Tuning a helical minibinder against a bacterial monooxygenase

The site on this bacterial monooxygenase posed a problem of mixed chemistry. Its largely helical surface set valine, alanine, proline and isoleucine beside glutamates and other polar groups, so a binder had to cover nonpolar atoms without stranding polar ones away from water or a partner.

Target sequence: MSKQILQVNFKMKITGAQYKQTYEPVAGVLAAVPGLVWKVWIVNDQEHEAGGIYLFDSEASMKAFMGGEIVASVMANSDLSDFSVKTFGIIEDLSAVTRGPVKSALNIAV

Starting minibinder, 76 residues: SSSDEEEERRERLRRAFNQLNDMLASRARVRRDLRAAEEEGGEDSRFPIRLLAAGLRFLDGRIRRTLREIRRLARQ

Structure prediction before any mutation:
Amino acid sequence: MSKQILQVNFKMKITGAQYKQTYEPVAGVLAAVPGLVWKVWIVNDQEHEAGGIYLFDSEASMKAFMGGEIVASVMANSDLSDFSVKTFGIIEDLSAVTRGPVKSALNIAV
Amino acid sequence: SSSDEEEERRERLRRAFNQLNDMLASRARVRRDLRAAEEEGGEDSRFPIRLLAAGLRFLDGRIRRTLREIRRLARQ
């Protein structure tokens, strides 16, 4: 299984506080996504930007999420624009040196 | 050994019930927020309604699968 990083950034017409308020109920939904190991929610109020950095346990689980209804709803939100969606493999040995939380053993649950 | 297998089954059951509990709590939250957005209405509610409905459908599917897993493990 090939672990993947999904990197999403976008511009938004709302503040970071409004973004957090709107998406807060979805955090628990994302916690139930198969193969999602973790997500870091990111925001830059000064640039009116937000997004997320996701670790998936496989390319298949990442693609299933990306093609799903939750992502489709987010991409259809007219408050958000200029989506940048990038996927990356992980250079695991270098990541380990800097203590990147990408180890399979630590992230194998369920 | 069958003792090790039984302990593994119990641990898998425990995890499945914990996941179910978390998903049920999330579903309750999503249902509540969806109802609130529907009652408020207007253009500002359009996206929250769409997002929460998608989240609800996703959770319902996950809950059904988790319930099937619990039933399977309980029969072993």

All structures and binding outcomes here were computed, and none was measured.

In the starting model, the binder's second helix made most of the contacts, from Phe47 to Arg62, while its first helix contributed Met23 and Ser26. Each design was made from, and compared with, the best one so far, called the template. Mutations always refer to the binder.

1. F58S replaced a second-helix phenylalanine that lay against target Val29, Ala32, Val33, Pro34 and Ile70. The design ranked far worse, and the binder could not be placed with confidence. A small polar serine probably left this hydrophobic patch uncovered.

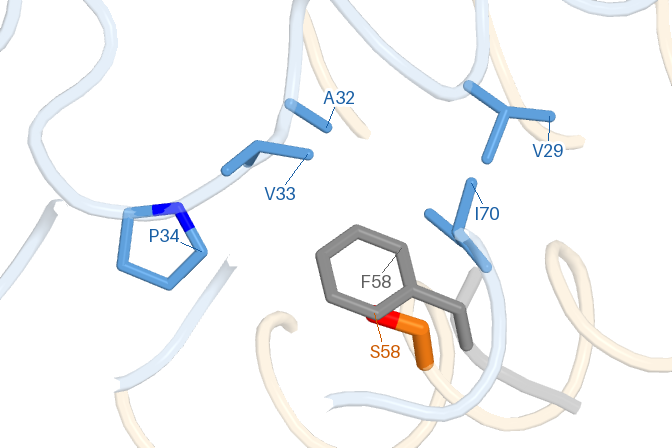
F58S beside target Val29, Ala32, Val33, Pro34 and Ile70, with the old side chain gray, the new one orange and target residues blue. These views use one predicted model apiece and draw its polar contacts as dashes; the text follows the consensus of the predictions, so the two can differ.

2. L51M, R57A and L59F altered a leucine touching target Tyr23 and Val26, an arginine salt-bridged to target Glu69, and a leucine on target Val29. Predicted affinity was far lower. No reliable pose emerged, so removal of the charge could not be separated from the changes in hydrophobic shape.

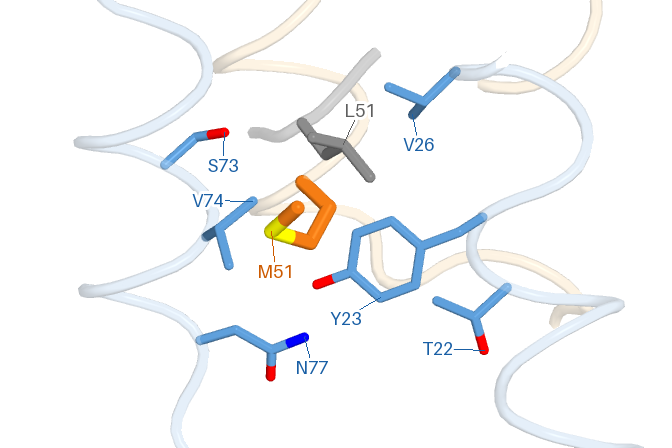
L51M near target Tyr23, Val26 and Ser73.

3. D33F changed a first-helix aspartate that grazed target Pro25, while R57A and L59F again changed the partners of target Glu69 and Val29. This design came out far behind in the prediction, without a dependable pose. Suspicion fell on the two mutations shared with design 2, though neither was tested alone.

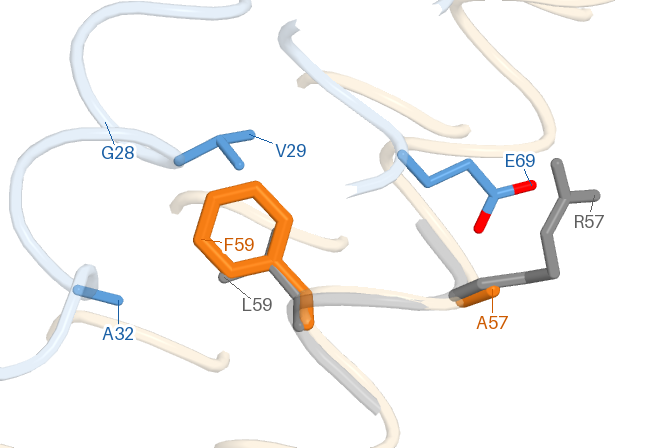
L59F and R57A, laid onto the template's pose, near target Val29, Ala32 and Glu69.

4. G55A added a methyl group where a second-helix glycine only brushed target Val29. It was predicted to be about neutral and was not kept. Ala55 rested on that valine, but binder Ser26 lost contact with target Gly28, so gain and loss may have cancelled.

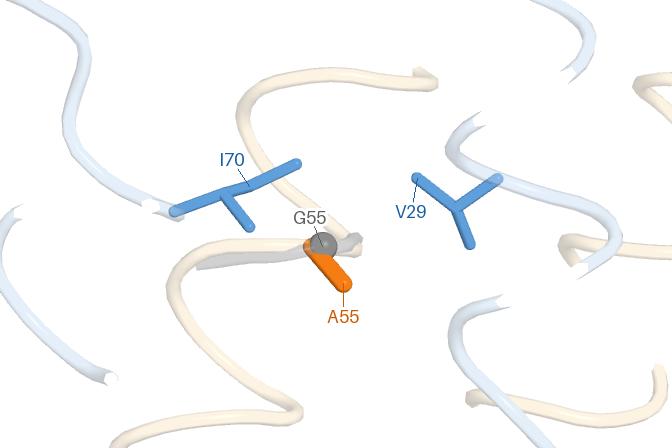
G55A beside target Val29 and Ile70.

5. S26A, D33F and S45M changed the serine on target Gly28, the aspartate at the edge of target Pro25, and a serine with no steady partner. The design ranked better and became the template. Ala26 stayed on the glycine, Phe33 settled against the proline, and binder Arg29 gained a salt bridge to target Glu24; Met45 made no lasting contact. Aromatic rings pack well on proline, and alanine favors a helix, so either could have helped, but their shares were not isolated.

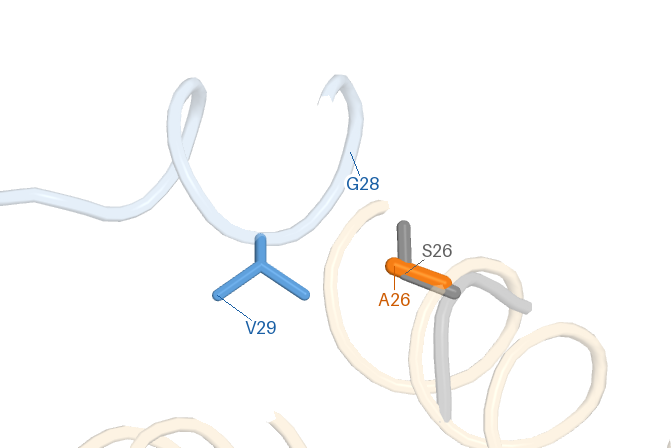
S26A beside target Gly28 and Val29.

6. F58W enlarged the ring that now covered target Val29, Ala32, Val33 and Ile70. The mutation was predicted to be strongly deleterious, and the binder's placement became uncertain. The indole was probably the wrong size or shape for this patch, despite being aromatic.

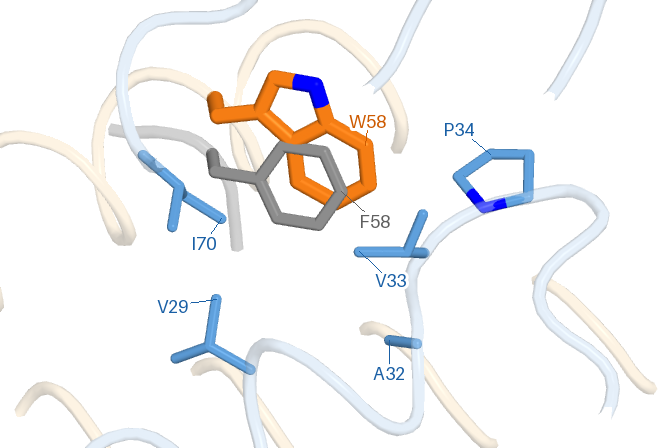
F58W among target Val29, Ala32, Val33 and Ile70.

7. R57H, L59Y and R62V replaced the second-helix residues that met target Glu69, Val29 and Pro34, respectively. The design ranked far worse and gave no trustworthy complex. Histidine is short and mostly uncharged, a poor substitute in a salt bridge, and tyrosine may have crowded the interface, but neither explanation could be confirmed.

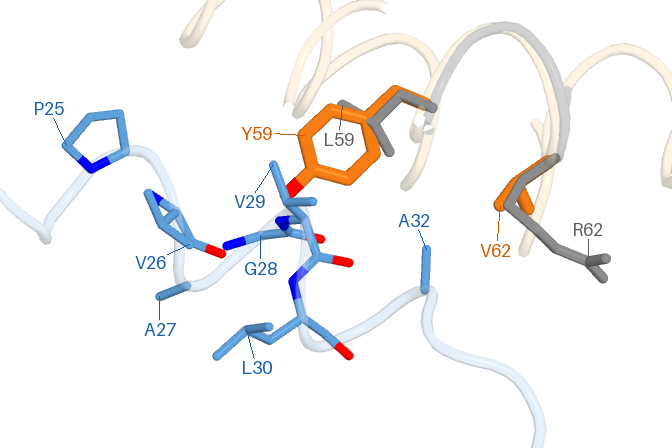
L59Y and R62V, laid onto the template's pose, near target Gly28, Val29 and Ala32.

8. P48R, A54V and R65A changed an alanine resting on target Glu69, along with a proline and an arginine that lacked steady target contacts. Predicted affinity was higher, and all three entered the template. Val54 reached target Ile70 as well as Glu69, Arg48 hydrogen-bonded to target Thr22, and binder Arg62 gained a hydrogen bond to the backbone of target Ala32. Fuller packing, new polar bonds and removal of a proline from the helix were all plausible contributors.

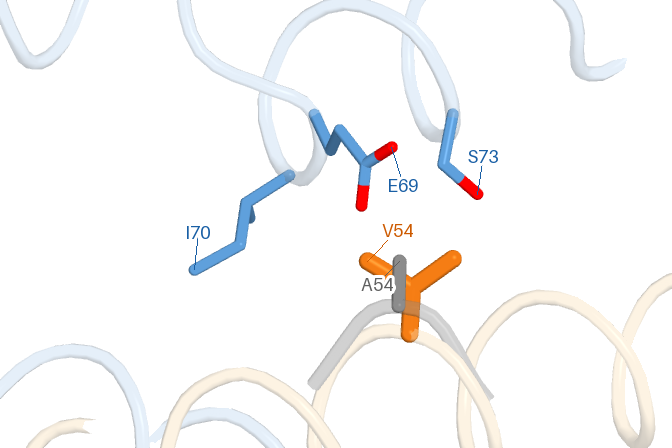
A54V beside target Glu69, Ile70 and Ser73.

9. R29Y replaced the first-helix arginine paired with target Glu24. The design came out about level in the prediction, and the template kept its arginine. Tyr29 hydrogen-bonded to the glutamate and lay against both it and target Pro25, apparently a fair exchange for the salt bridge.

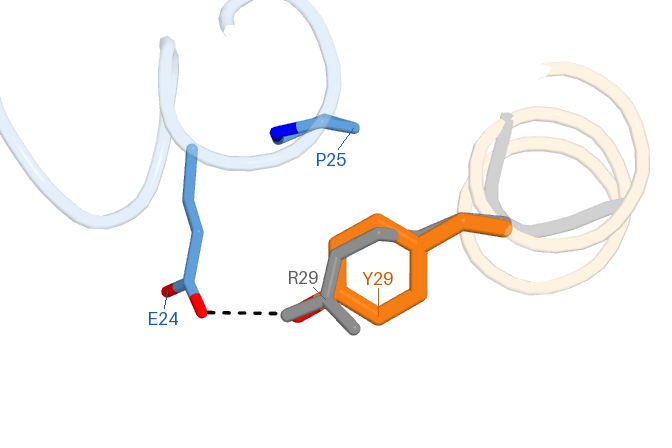
R29Y beside target Glu24 and Pro25.

10. F58V put a short, branched side chain in place of the ring spanning target Val29, Ala32, Val33 and Ile70. Predicted affinity was much lower. Val58 still touched target Val29 and Ile70 but no longer Ala32 or Val33, suggesting that the position needed reach as well as hydrophobicity.

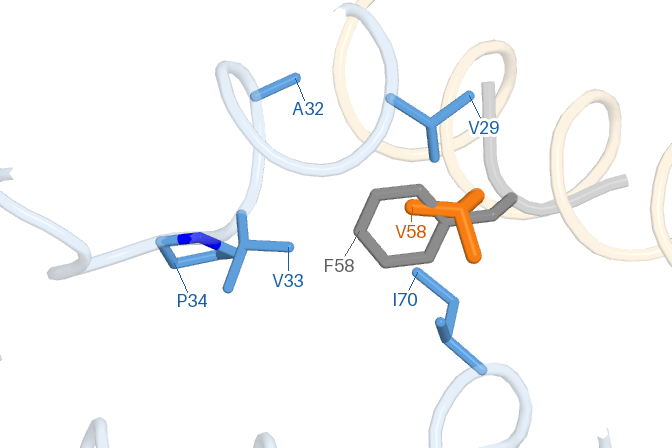
F58V among target Val29, Ala32, Val33 and Ile70.

11. A26M, F47E and L51H altered the alanine on target Gly28, the phenylalanine on target Tyr23 and Asn77, and the leucine on target Tyr23 and Val26. The design came out far behind in the prediction. Met26 added target Val29, and His51 hydrogen-bonded to target Tyr23, Ser73 and Asn77, but Glu47 scarcely reached the surface. The binder also lost the Arg29 salt bridge and Arg48 hydrogen bond, and its Leu52 shifted from target Pro25 to Val26. The new bonds seemingly could not repay these losses and the missing ring.

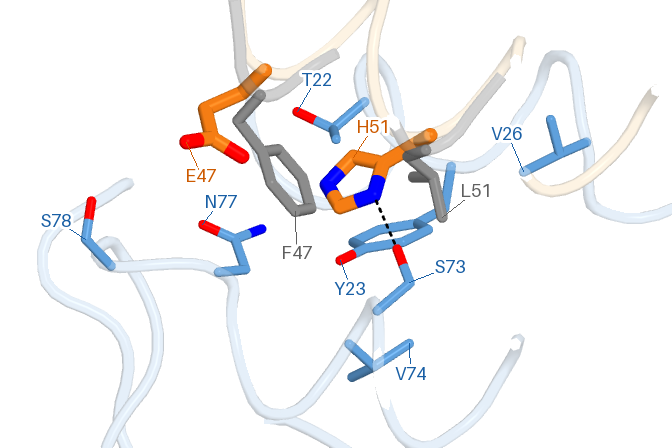
L51H and F47E near target Tyr23, Val26, Ser73 and Asn77.

12. R29N, V54Y and L59W shortened the partner of target Glu24 and enlarged both the valine on target Glu69 and Ile70 and the leucine on target Val29. The combination ranked far worse, with no credible pose. Two bulky rings may have held the second helix off the surface, although the charge was removed at the same time.

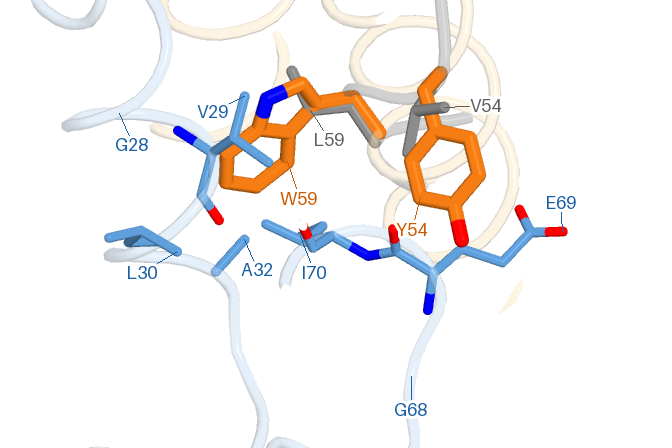
L59W and V54Y, laid onto the template's pose, near target Val29, Ala32, Glu69 and Ile70.

13. V30W, F47H and R57L changed a first-helix valine on target Pro25, the ring against target Tyr23 and Asn77, and the arginine paired with target Glu69. Together they were predicted to be strongly deleterious. The complex was too uncertain to show why, though this design, like the others lacking binder Arg57, had given up that charge pair.

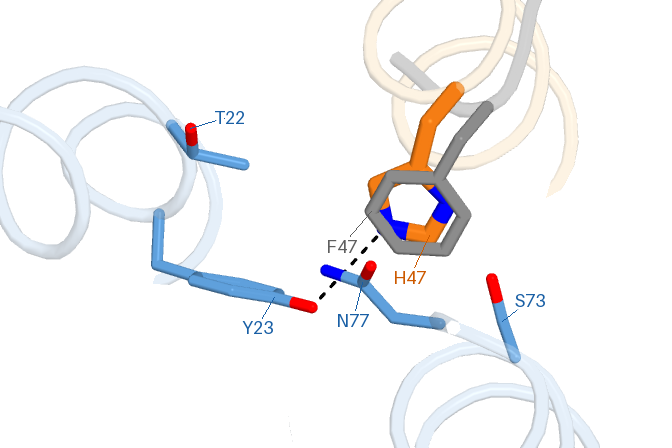
F47H near target Thr22, Tyr23, Ser73 and Asn77.

14. E11A, E40R and A74E changed charges at three binder positions with no steady target contact. The design ranked about the same and was set aside. The new side chains also stayed clear of the target, which probably explained the indifference.

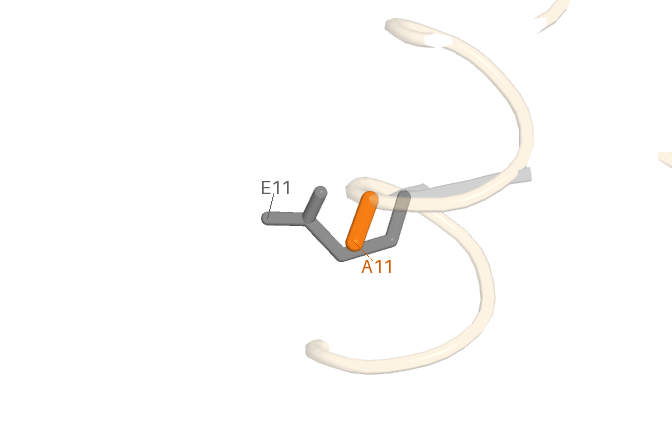
E11A, with no target residue close enough to be drawn.

15. F58L substituted leucine for the ring on target Val29, Ala32, Val33 and Ile70. Predicted affinity was far lower, and no convincing pose was found. This exchange is often conservative, but here the broad, flat face of phenylalanine appeared to matter.

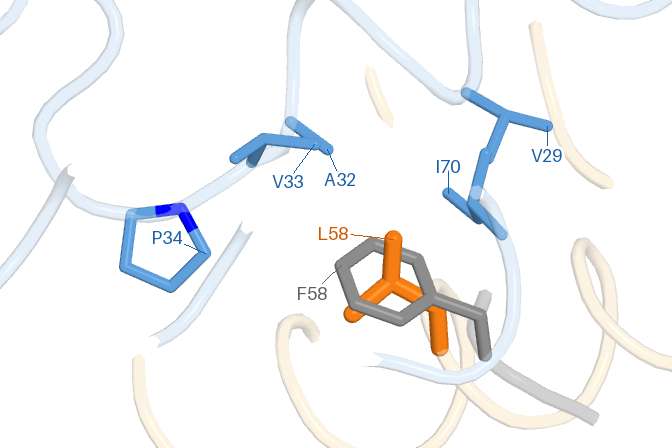
F58L among target Val29, Ala32, Val33 and Ile70.

16. A26H, R48L and F58I replaced the alanine on target Gly28, the arginine bonded to target Thr22, and the phenylalanine on the hydrophobic patch. The design ranked far worse. His26 kept the glycine contact, Leu48 hardly met the threonine, and Ile58 held only target Ala32 and Ile70. Neighboring contacts rearranged, with binder Met23, Leu51 and Val54 losing target Ala32, Tyr23 and Ile70, respectively. Given the single mutations at position 58, F58I was the likeliest cause.

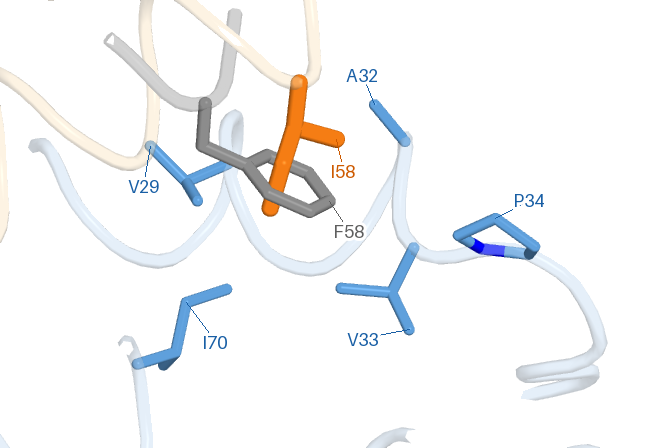
F58I among target Val29, Ala32, Val33 and Ile70.

17. L51H, this time alone, replaced the leucine against target Tyr23 and Val26. It came out behind in the prediction. His51 kept both neighbors and binder Val54 gained target Ser73, but binder Phe47 lost target Tyr23 and binder Arg48 lost its bond to target Thr22. The polar ring probably suited this spot less well than leucine and disturbed nearby side chains.

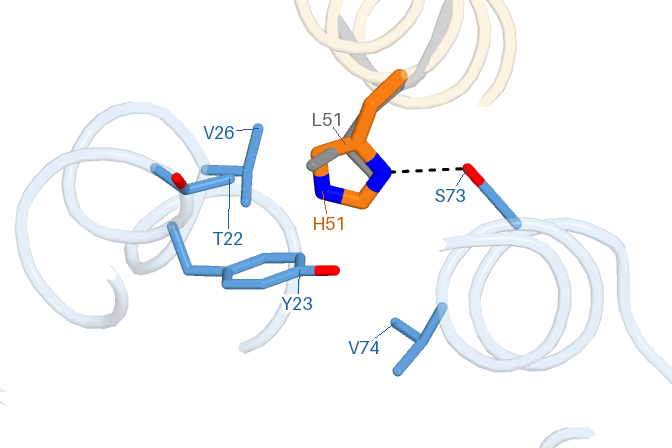
L51H near target Thr22, Tyr23, Val26 and Ser73.

18. F47Y added a hydroxyl to the ring lying on target Tyr23 and Asn77. The mutation was predicted to be beneficial and was kept. Tyr47 preserved both contacts, added packing against target Ser73, and hydrogen-bonded to target Tyr23 and the backbone of Ser73. It likely gained by reaching polar partners without surrendering the ring's packing.

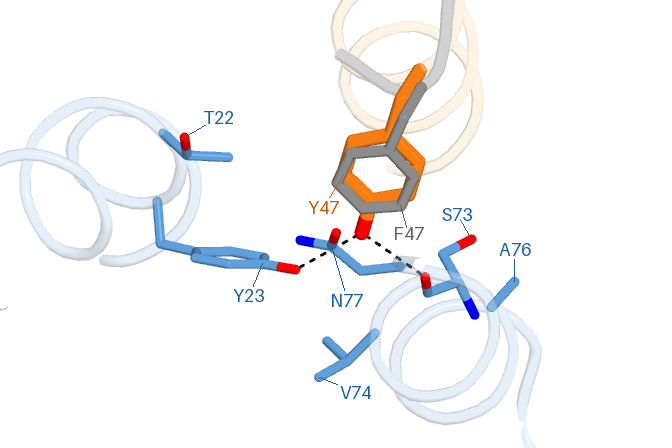
F47Y near target Tyr23, Ser73 and Asn77.

Design 18 was the best overall and ranked far better than the start, with a confidently modelled interface. It carried S26A, D33F, S45M, F47Y, P48R, A54V and R65A, although the bond from Arg48 to target Thr22 was not among its final contacts.

Final sequence: SSSDEEEERRERLRRAFNQLNDMLAARARVRRFLRAAEEEGGEDMRYRIRLLAVGLRFLDGRIRATLREIRRLARQ

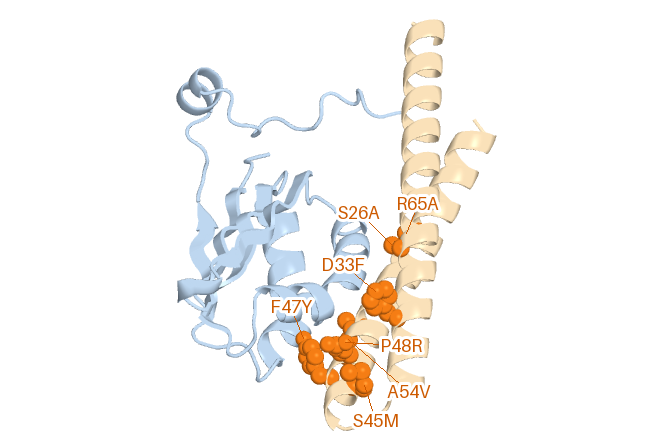
The final complex, with the target pale blue, the binder pale orange and side chains that differ from the start as orange spheres.

Above all, the predictions favored phenylalanine at binder position 58, spread across target Val29, Ala32, Val33 and Ile70. They also preferred tyrosine at 47, packing and hydrogen-bonding with target Tyr23 and Ser73, and leucine at 51 against target Tyr23 and Val26. The supporting positions were less certain, having been changed only in combinations. There the favored binder had a small Ala26 over target Gly28, Phe33 on target Pro25, aliphatic Val54 and Leu59 on target Ile70 and Val29, Arg57 opposite target Glu69, and Arg62 at the backbone of target Ala32. Target Glu24 accepted either arginine or tyrosine at binder position 29.

The predictions argued against making position 58 smaller, larger or aliphatic, and against histidine at 51. More tentatively, they disfavored aromatic residues at 59, glutamate or histidine at 47, and loss of Arg57. Extra hydrogen bonds appeared worthwhile when the hydrophobic packing around them was preserved.